# Designing an antibody Fv against YehT

The target was YehT, a probable transcriptional regulatory protein from Bacillota, or possibly one domain of it: MNVEIFIDDQYEETTVKIYAKTYSKEIDWIKDQVLGHPQDKITAFAGDNVEILAYKDILRFYGLDNKVYLDTMKTTYTTRLRLYQLEDRLPKKQFIKISRSEIVNLDYVKSLDLSFSGTIALELKNGQVTYVSRRSLKNFKEALGL

The starting design was an antibody Fv, numbered sequentially along each chain: VH: QVQLQQSGPELVRPGASVKMSCKASGYTDTDYVIHWVKQRPGQALEWIGMIVSVNGQATLNQKFRGKATLNVDKSSNTAYMQLSSLTSEDSAVYYCARLTIRVDYWGQGTTLTVSS VL: DIQMTQSPASLSASVGETVTITCRASENIDGYLTWYQQKQGKSPQLLVYNDNKLAEGVPSRFSGSGSGTQFSLKINSLQPEDFGGYFCQHQENNLLTFGGGTKLEVK

Co-folded model of the target and the binder:
Amino acid sequence: MNVEIFIDDQYEETTVKIYAKTYSKEIDWIKDQVLGHPQDKITAFAGDNVEILAYKDILRFYGLDNKVYLDTMKTTYTTRLRLYQLEDRLPKKQFIKISRSEIVNLDYVKSLDLSFSGTIALELKNGQVTYVSRRSLKNFKEALGL
Amino acid sequence: QVQLQQSGPELVRPGASVKMSCKASGYTDTDYVIHWVKQRPGQALEWIGMIVSVNGQATLNQKFRGKATLNVDKSSNTAYMQLSSLTSEDSAVYYCARLTIRVDYWGQGTTLTVSS
Amino acid sequence: DIQMTQSPASLSASVGETVTITCRASENIDGYLTWYQQKQGKSPQLLVYNDNKLAEGVPSRFSGSGSGTQFSLKINSLQPEDFGGYFCQHQENNLLTFGGGTKLEVK
Repeated sequence: MNVEIFIDDQYEETTVKIYAKTYSKEIDWIKDQVLGHPQDKITAFAGDNVEILAYKDILRFYGLDNKVYLDTMKTTYTTRLRLYQLEDRLPKKQFIKISRSEIVNLDYVKSLDLSFSGTIALELKNGQVTYVSRRSLKNFKEALGL
Repeated sequence: QVQLQQSGPELVRPGASVKMSCKASGYTDTDYVIHWVKQRPGQALEWIGMIVSVNGQATLNQKFRGKATLNVDKSSNTAYMQLSSLTSEDSAVYYCARLTIRVDYWGQGTTLTVSS
Repeated sequence: DIQMTQSPASLSASVGETVTITCRASENIDGYLTWYQQKQGKSPQLLVYNDNKLAEGVPSRFSGSGSGTQFSLKINSLQPEDFGGYFCQHQENNLLTFGGGTKLEVK
């Protein structure tokens, strides 16, 4: 592992860039050491670019075609974490699993519709619509005091 | 009420491209998703993809990757779809739709005819 | 991912008859099913959402039912204005899947 340090007036904030052939446990460890314990951040991928995202900026996580995606108000990323790992890691006051394939940030729920038989429909702040599965309904209602 | 007004019919030659529009009107302080759907004469509806108005992020059905390109101009509340390398298989009515929890808004459709 | 198989593809019936149209999902769906009516040359119109909820203005002779993989649209006592196209639609993660459609024709 090589480390290079560049010091110049043009840099407004300290930046760490990690170059590697593949994502690995070593990269996770370096990221964690640089950021401290990541209680409110996650590593996300947009093509070949890697970004560190705060939980507050993430609308939802969802599984599709054996990949896990996450949406922000700006774009969609992928993550290396599986949905079950995210369920354990994410703050349960903020992020609620609504189906086998989807975890939603409650801060980005625009509206709920309770008129549906056996479900709750959600409109997210980006205009997307999704549904709480029958299996998730009890936990979702408890989390919201419904 | 949201209303979706689509651009008029198009008659084009094979190999050309076409760009059609879907203008939303009504109260629009809310960010939204526009879906695009293809329907050939006498056939089922086919989902092309969707675009998120707030950031222009599009998701396409794999079948339409390389065929369709989706864009949105949030300042004018207008979504656009461009179809490229047109063939007779692209002759269809194309709908835009805004789907909400319990109310669906559909455009009137744009008829595309590809003929030599 | 999920395939929606709709049957029958076409159906002939007389005014006053009761008909049933079905949609089968290729696996248990976690999302919910929508039914549309489409008159020839017109855009789709919402009939039923969330499996069995009638859209505003839809007559009570229409009803939706089903769960899991099997869903039905029933039209009691057909009226002349009920002839046309019908299709189901499923939505998951804003991804849409449509049934193949049913053409309901006067006998």

The site was mostly strands and loops. The heavy chain met target residues M73 to T76, N126 to V129 and the area around D113, while the light chain reached toward F116, T119 and Y131. Every structure and outcome here came from computation rather than experiment. Each candidate was built on the working design, the best so far, and compared with it.

## Heavy D31N and light Y32I

We began in the two CDR1 loops, where heavy D31 rested against target N126 and light Y32 against target T119 and Y131. Predicted binding was greatly improved, and this became the working design.

Heavy N31 added a hydrogen bond to the backbone of target K125, plausibly because an amide can donate where a carboxylate cannot. The smaller light I32 kept only Y131. This candidate alone could not divide the credit.

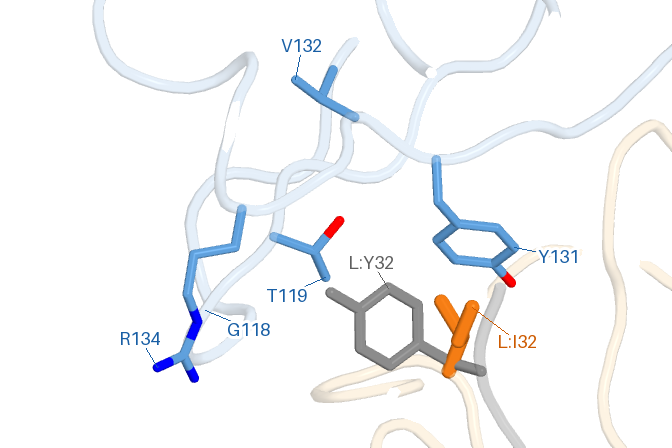
Light Y32I near target T119 and Y131, with the old side chain gray, the new one orange and target residues blue. Dashes in these pictures mark polar contacts in a single prediction; the text follows the consensus of the predictions, so the two can differ.

## Light I32P/N50Y

Light I32 leaned on target Y131, and light N50, in CDR-L2, on target F116. With both replaced, predicted binding was essentially unchanged, so the working design stood.

Proline still reached Y131, and tyrosine touched target T119 as well as F116. The extra contact brought no evident net benefit.

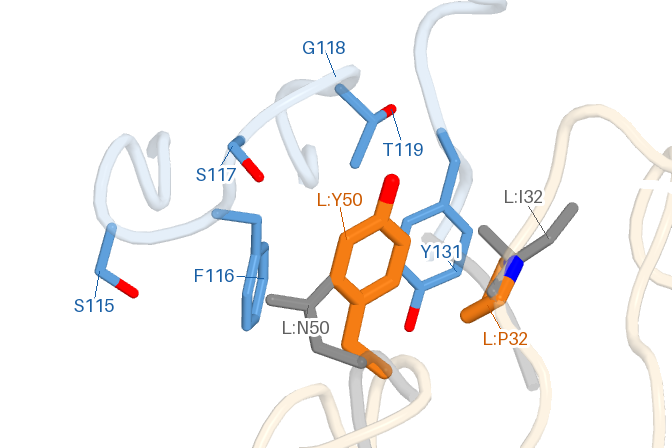
Light N50Y and I32P beside target F116, T119 and Y131.

## Heavy V52I/L99I and light K53R

Heavy V52, in CDR-H2, lay against target N126 and Q128. Heavy L99 only grazed target V129, as light K53 did target S115. This candidate scored below the working design and was dropped.

Both isoleucines kept the old contacts, and the arginine hydrogen-bonded to the S115 backbone. Elsewhere, heavy R65 lost its salt bridge to target D65, a possible cost that could not be assigned to any single change.

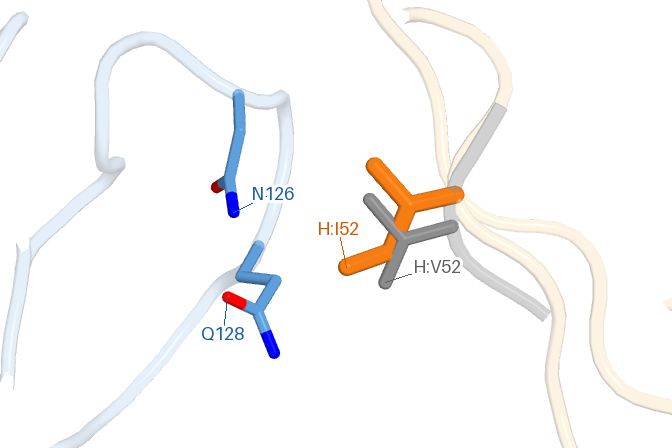
Heavy V52I next to target N126 and Q128.

## Heavy N55S

In CDR-H2, heavy N55 hydrogen-bonded to the backbone of target T72 and touched target K74 and T75. Serine was computed to be favorable and was carried forward.

It kept only the K74 contact, while neighboring heavy Q57 settled against T75. A gain despite a lost hydrogen bond was not something the contacts readily explained.

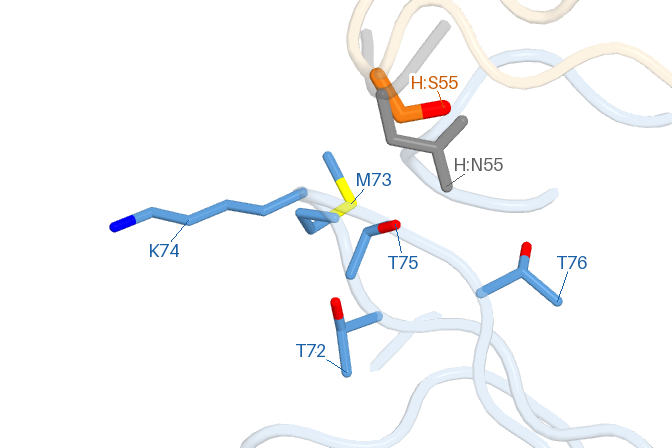
Heavy N55S along target residues T72 to T76.

## Heavy V33A/V54G/Q57Y

Heavy V33 touched target Q128, and heavy V54 touched target M73 and N126. Heavy Q57 lay along target T75 and T76, hydrogen-bonding to T75. Predicted binding was sharply reduced, and none of these changes was kept.

Alanine hardly reached the target, and glycine made no stable contact. Tyrosine spread across target D71, T75 and T76 without the hydrogen bond, and heavy N31 lost its bond to target K125. Stripping away two valines may have loosened the heavy chain's fit, though the tyrosine could also have contributed.

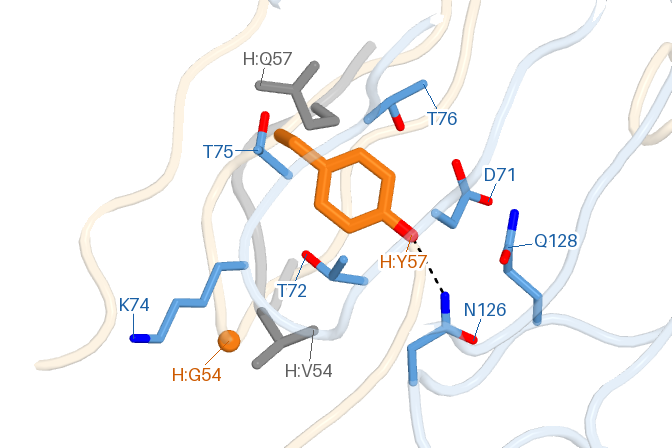
Heavy Q57Y and V54G near target D71, T75, T76 and N126.

## Heavy Q57H and light G31A

Heavy Q57 again started on target T75 and T76, while light G31, in CDR-L1, had no stable partner. The pair scored above the working design and replaced it.

Histidine touched only T76, and the new alanine methyl reached target G118. Filling a small gap there may have helped, but the two changes were not separated.

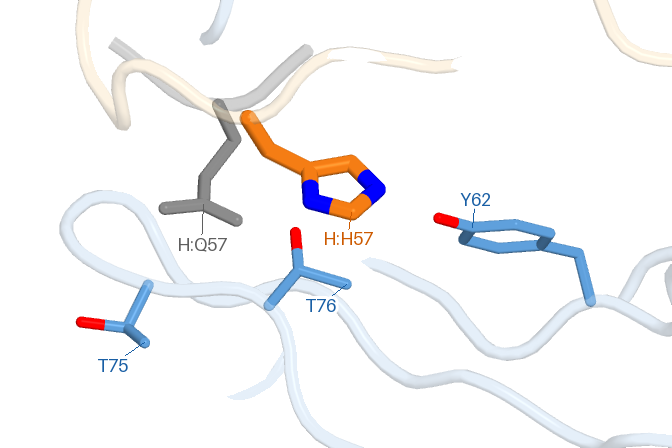
Heavy Q57H beside target Y62, T75 and T76.

## Heavy S55N and light A31V/N52G

Heavy S55 touched target K74, light A31 touched target G118, and light N52 had no lasting contact. Predicted binding was improved, and all three changes were adopted.

The restored asparagine recovered its bond to the target T72 backbone and added one to T76. Light V31 reached target T119. Light G52 stayed clear of the target, but its neighbor D51 now met target F116 and the S117 backbone, perhaps because glycine let the loop adjust. Since serine had earlier beaten asparagine at heavy 55, the light changes may have supplied the gain.

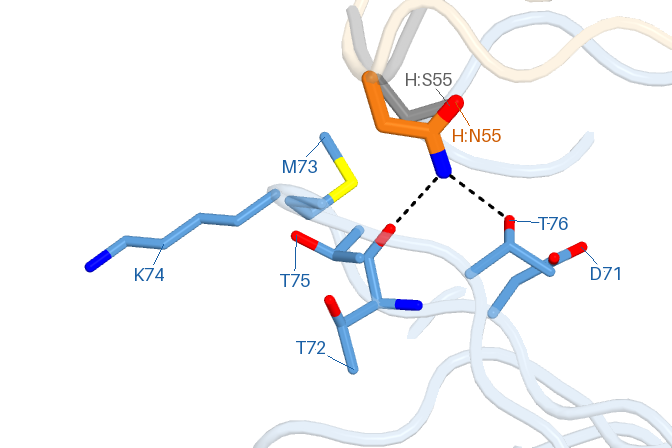
Heavy S55N along target residues D71 to T76.

## Heavy N31D/H57Q and light I32Y

Here three starting residues returned. They replaced heavy N31 on target K125 and N126, heavy H57 on target T76, and light I32 on target Y131. The combination was computed to be strongly unfavorable and was discarded.

Aspartate lost the K125 hydrogen bond, while glutamine kept T76. Tyrosine hydrogen-bonded to target T119 and the backbone of V132 and S133, but light V31 lost T119 and light N50 lost target F116. The ring may have won its contacts at its neighbors' expense.

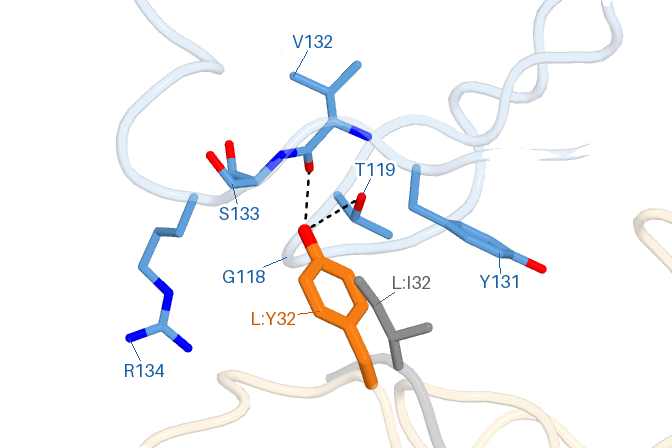
Light I32Y among target T119, Y131, V132 and S133.

## Heavy L99G

Heavy L99, in CDR-H3, made only glancing contact with target V129. With glycine there, predicted binding was reduced, so leucine stayed.

The faint V129 contact remained, and the interface offered little explanation. Leucine may have supported the loop carrying heavy I101 and R102, which a flexible glycine would do less well.

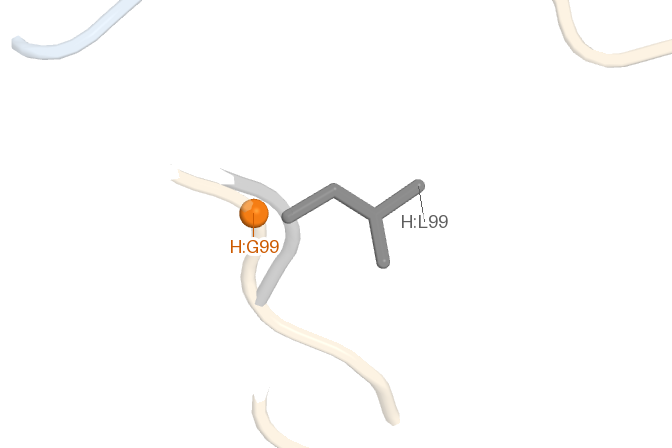
Heavy L99G, with no target residue close enough to be drawn.

## Heavy V54G and light N50S/N94H

Heavy V54 sat against target M73 and N126, light N50 against target F116, and light N94, in CDR-L3, against target Q128. This candidate scored below the working design, which was retained.

Histidine hydrogen-bonded to target R60, E102 and the V129 backbone. However, glycine only brushed M73, serine let go of F116, and heavy N31 again lost its bond to target K125. Those losses probably outweighed the gains.

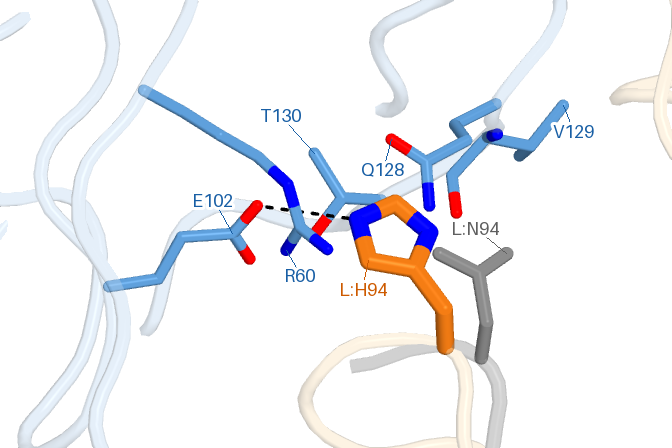
Light N94H near target R60, E102, Q128 and V129.

## Light I32Y

This time light I32, resting on target Y131, was changed alone. Predicted binding was greatly reduced, and isoleucine stayed.

Tyrosine again hydrogen-bonded to target T119 and the V132 and S133 backbone. Meanwhile, heavy I101 lost target F116 and light K53 lost target S115. The bulky ring seemed to shift the Fv away from that loop. Whatever the mechanism, this change was enough to cause a large predicted loss, despite its richer local contacts.

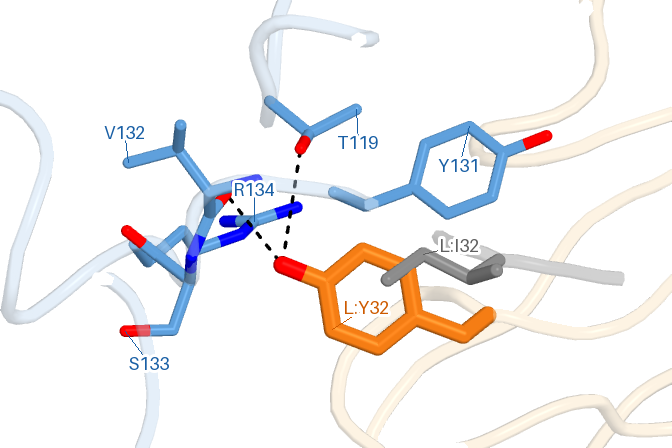
Light I32Y beside target T119 and Y131 to R134.

## Light N50V/N94H

Light N50 touched target F116, and light N94 touched target Q128. The candidate scored about level with the working design and was not adopted.

Valine held F116 and added target Y131, while histidine again bonded to target R60 and E102. This suggested that histidine was tolerated, and that the earlier loss in its company came from heavy V54G or light N50S.

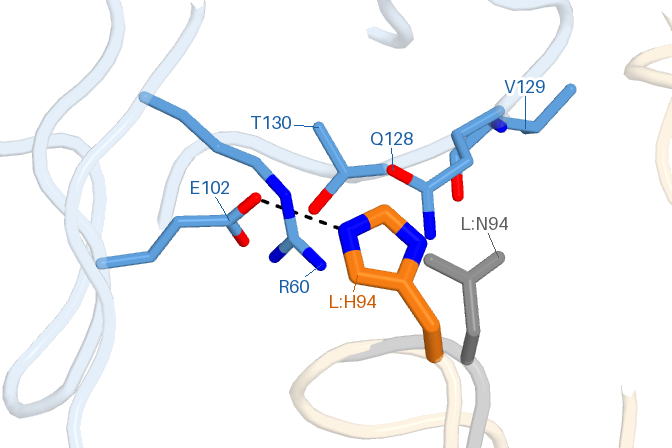
Light N94H with target R60, E102, Q128 and T130.

## Heavy Y32F

Heavy Y32, in CDR-H1, skimmed target N126 and G127. Removing its hydroxyl left predicted binding about the same, and tyrosine was retained.

Phenylalanine made the same faint contacts, so the hydroxyl apparently contributed little.

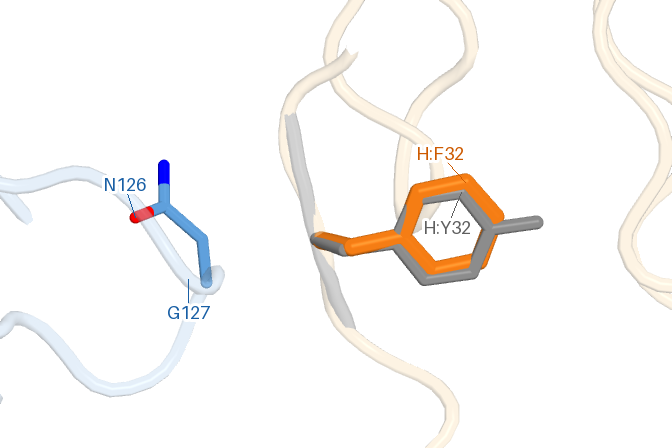
Heavy Y32F near target N126 and G127.

## Heavy V52I/T100S

Heavy V52 lay against target N126 and Q128, and heavy T100, in CDR-H3, was just within reach of target V129. The pair was computed to be neutral, leaving the working design in place.

Both new residues kept the same partners. Isoleucine thus looked acceptable at heavy 52, hinting that heavy L99I or light K53R lay behind its earlier poor showing.

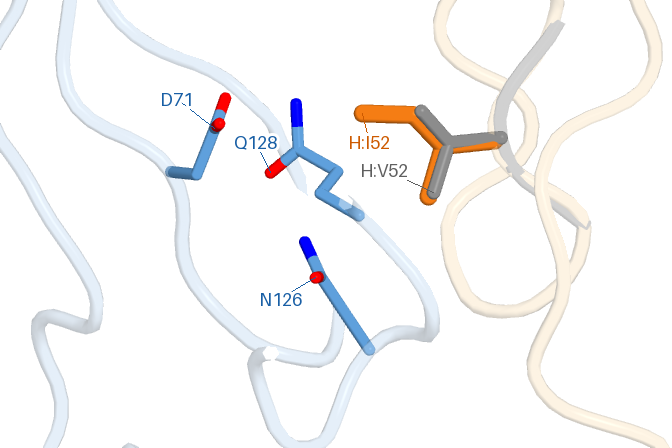
Heavy V52I beside target D71, N126 and Q128.

## Heavy N55E and light Q91I

Heavy N55 touched target K74 and T75 and hydrogen-bonded to T76 and the T72 backbone. Light Q91, in CDR-L3, lay against target Y131. These changes were computed to be unfavorable and were set aside.

Isoleucine kept Y131. Glutamate lost the hydrogen bonds and formed no salt bridge with K74, and heavy R65 lost its bridge to target D65. Serine had done well without those hydrogen bonds, so glutamate's length or charge was a likelier problem, if the fault was not in light Q91I.

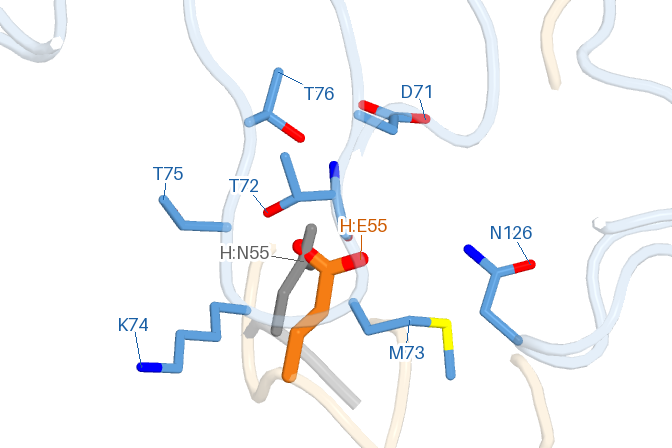
Heavy N55E along target residues D71 to T76.

## Heavy N31D and light I32Y

Heavy N31 held the target K125 backbone and touched N126, while light I32 rested on target Y131. Reverting both scored far below the working design, which stayed.

Aspartate lost the hydrogen bond. Tyrosine reached the backbone of target V132 to R134, but light V31 lost target T119 and light K53 lost target S115. Because tyrosine alone had been so costly, aspartate's share remained unknown.

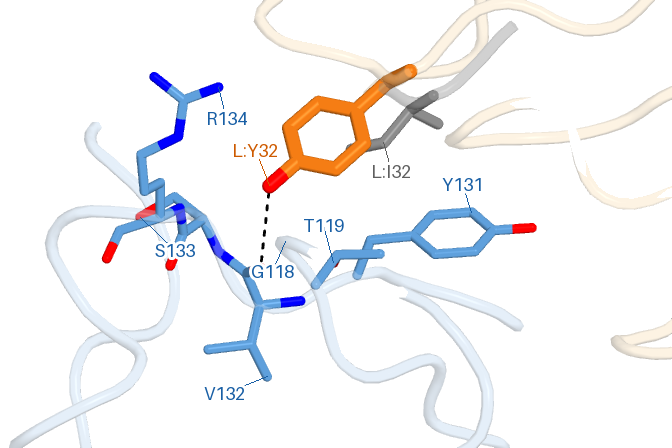
Light I32Y among target G118, T119 and Y131 to R134.

## The resulting design

The best design carried heavy D31N/Q57H and light G31V/Y32I/N52G, with heavy 55 back at asparagine. Its predicted binding was greatly improved over the start, and its interface was modelled with confidence.

Its sequences were: VH: QVQLQQSGPELVRPGASVKMSCKASGYTDTNYVIHWVKQRPGQALEWIGMIVSVNGHATLNQKFRGKATLNVDKSSNTAYMQLSSLTSEDSAVYYCARLTIRVDYWGQGTTLTVSS VL: DIQMTQSPASLSASVGETVTITCRASENIDVILTWYQQKQGKSPQLLVYNDGKLAEGVPSRFSGSGSGTQFSLKINSLQPEDFGGYFCQHQENNLLTFGGGTKLEVK

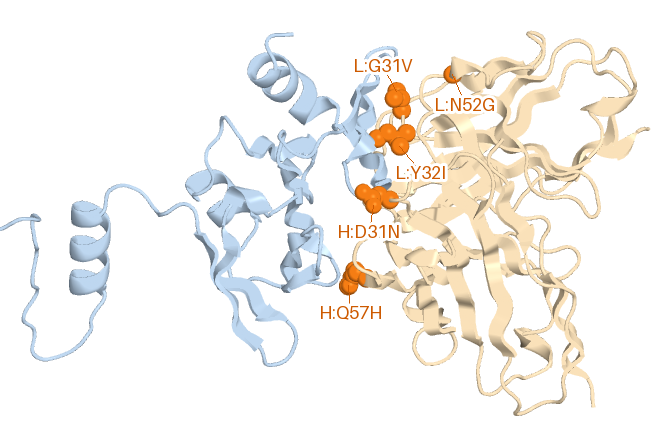
The whole final complex, with the target pale blue, the binder pale orange and side chains that differ from the start as orange spheres.

## What the predictions favored

At the center of the modelled interface, heavy I101 supplied a hydrophobic side chain against target F116, A121 and V129, and heavy R102 a positive charge for target D113. Light Y49, N50, D51 and K53 gathered around target F116. Salt bridges joined heavy D29, heavy R65 and light E27 to target K110, D65 and R100, respectively. Of these positions, only light 50 and 53 were varied.

The clearest preference was for compact isoleucine over tyrosine at light 32, against target Y131. The predictions also favored keeping leucine at heavy 99 and a small polar residue at heavy 55. With less certainty, because they changed in groups, they favored a hydrogen-bond donor at heavy 31, valines at heavy 33 and 54, histidine at heavy 57, a small aliphatic residue at light 31 and glycine at light 52.

They argued against tyrosine at light 32 and glycine at heavy 99, and more tentatively against glycine at heavy 54 and glutamate at heavy 55. Extra hydrogen bonds alone did not improve predicted binding; preserving the surrounding fit appeared to matter more.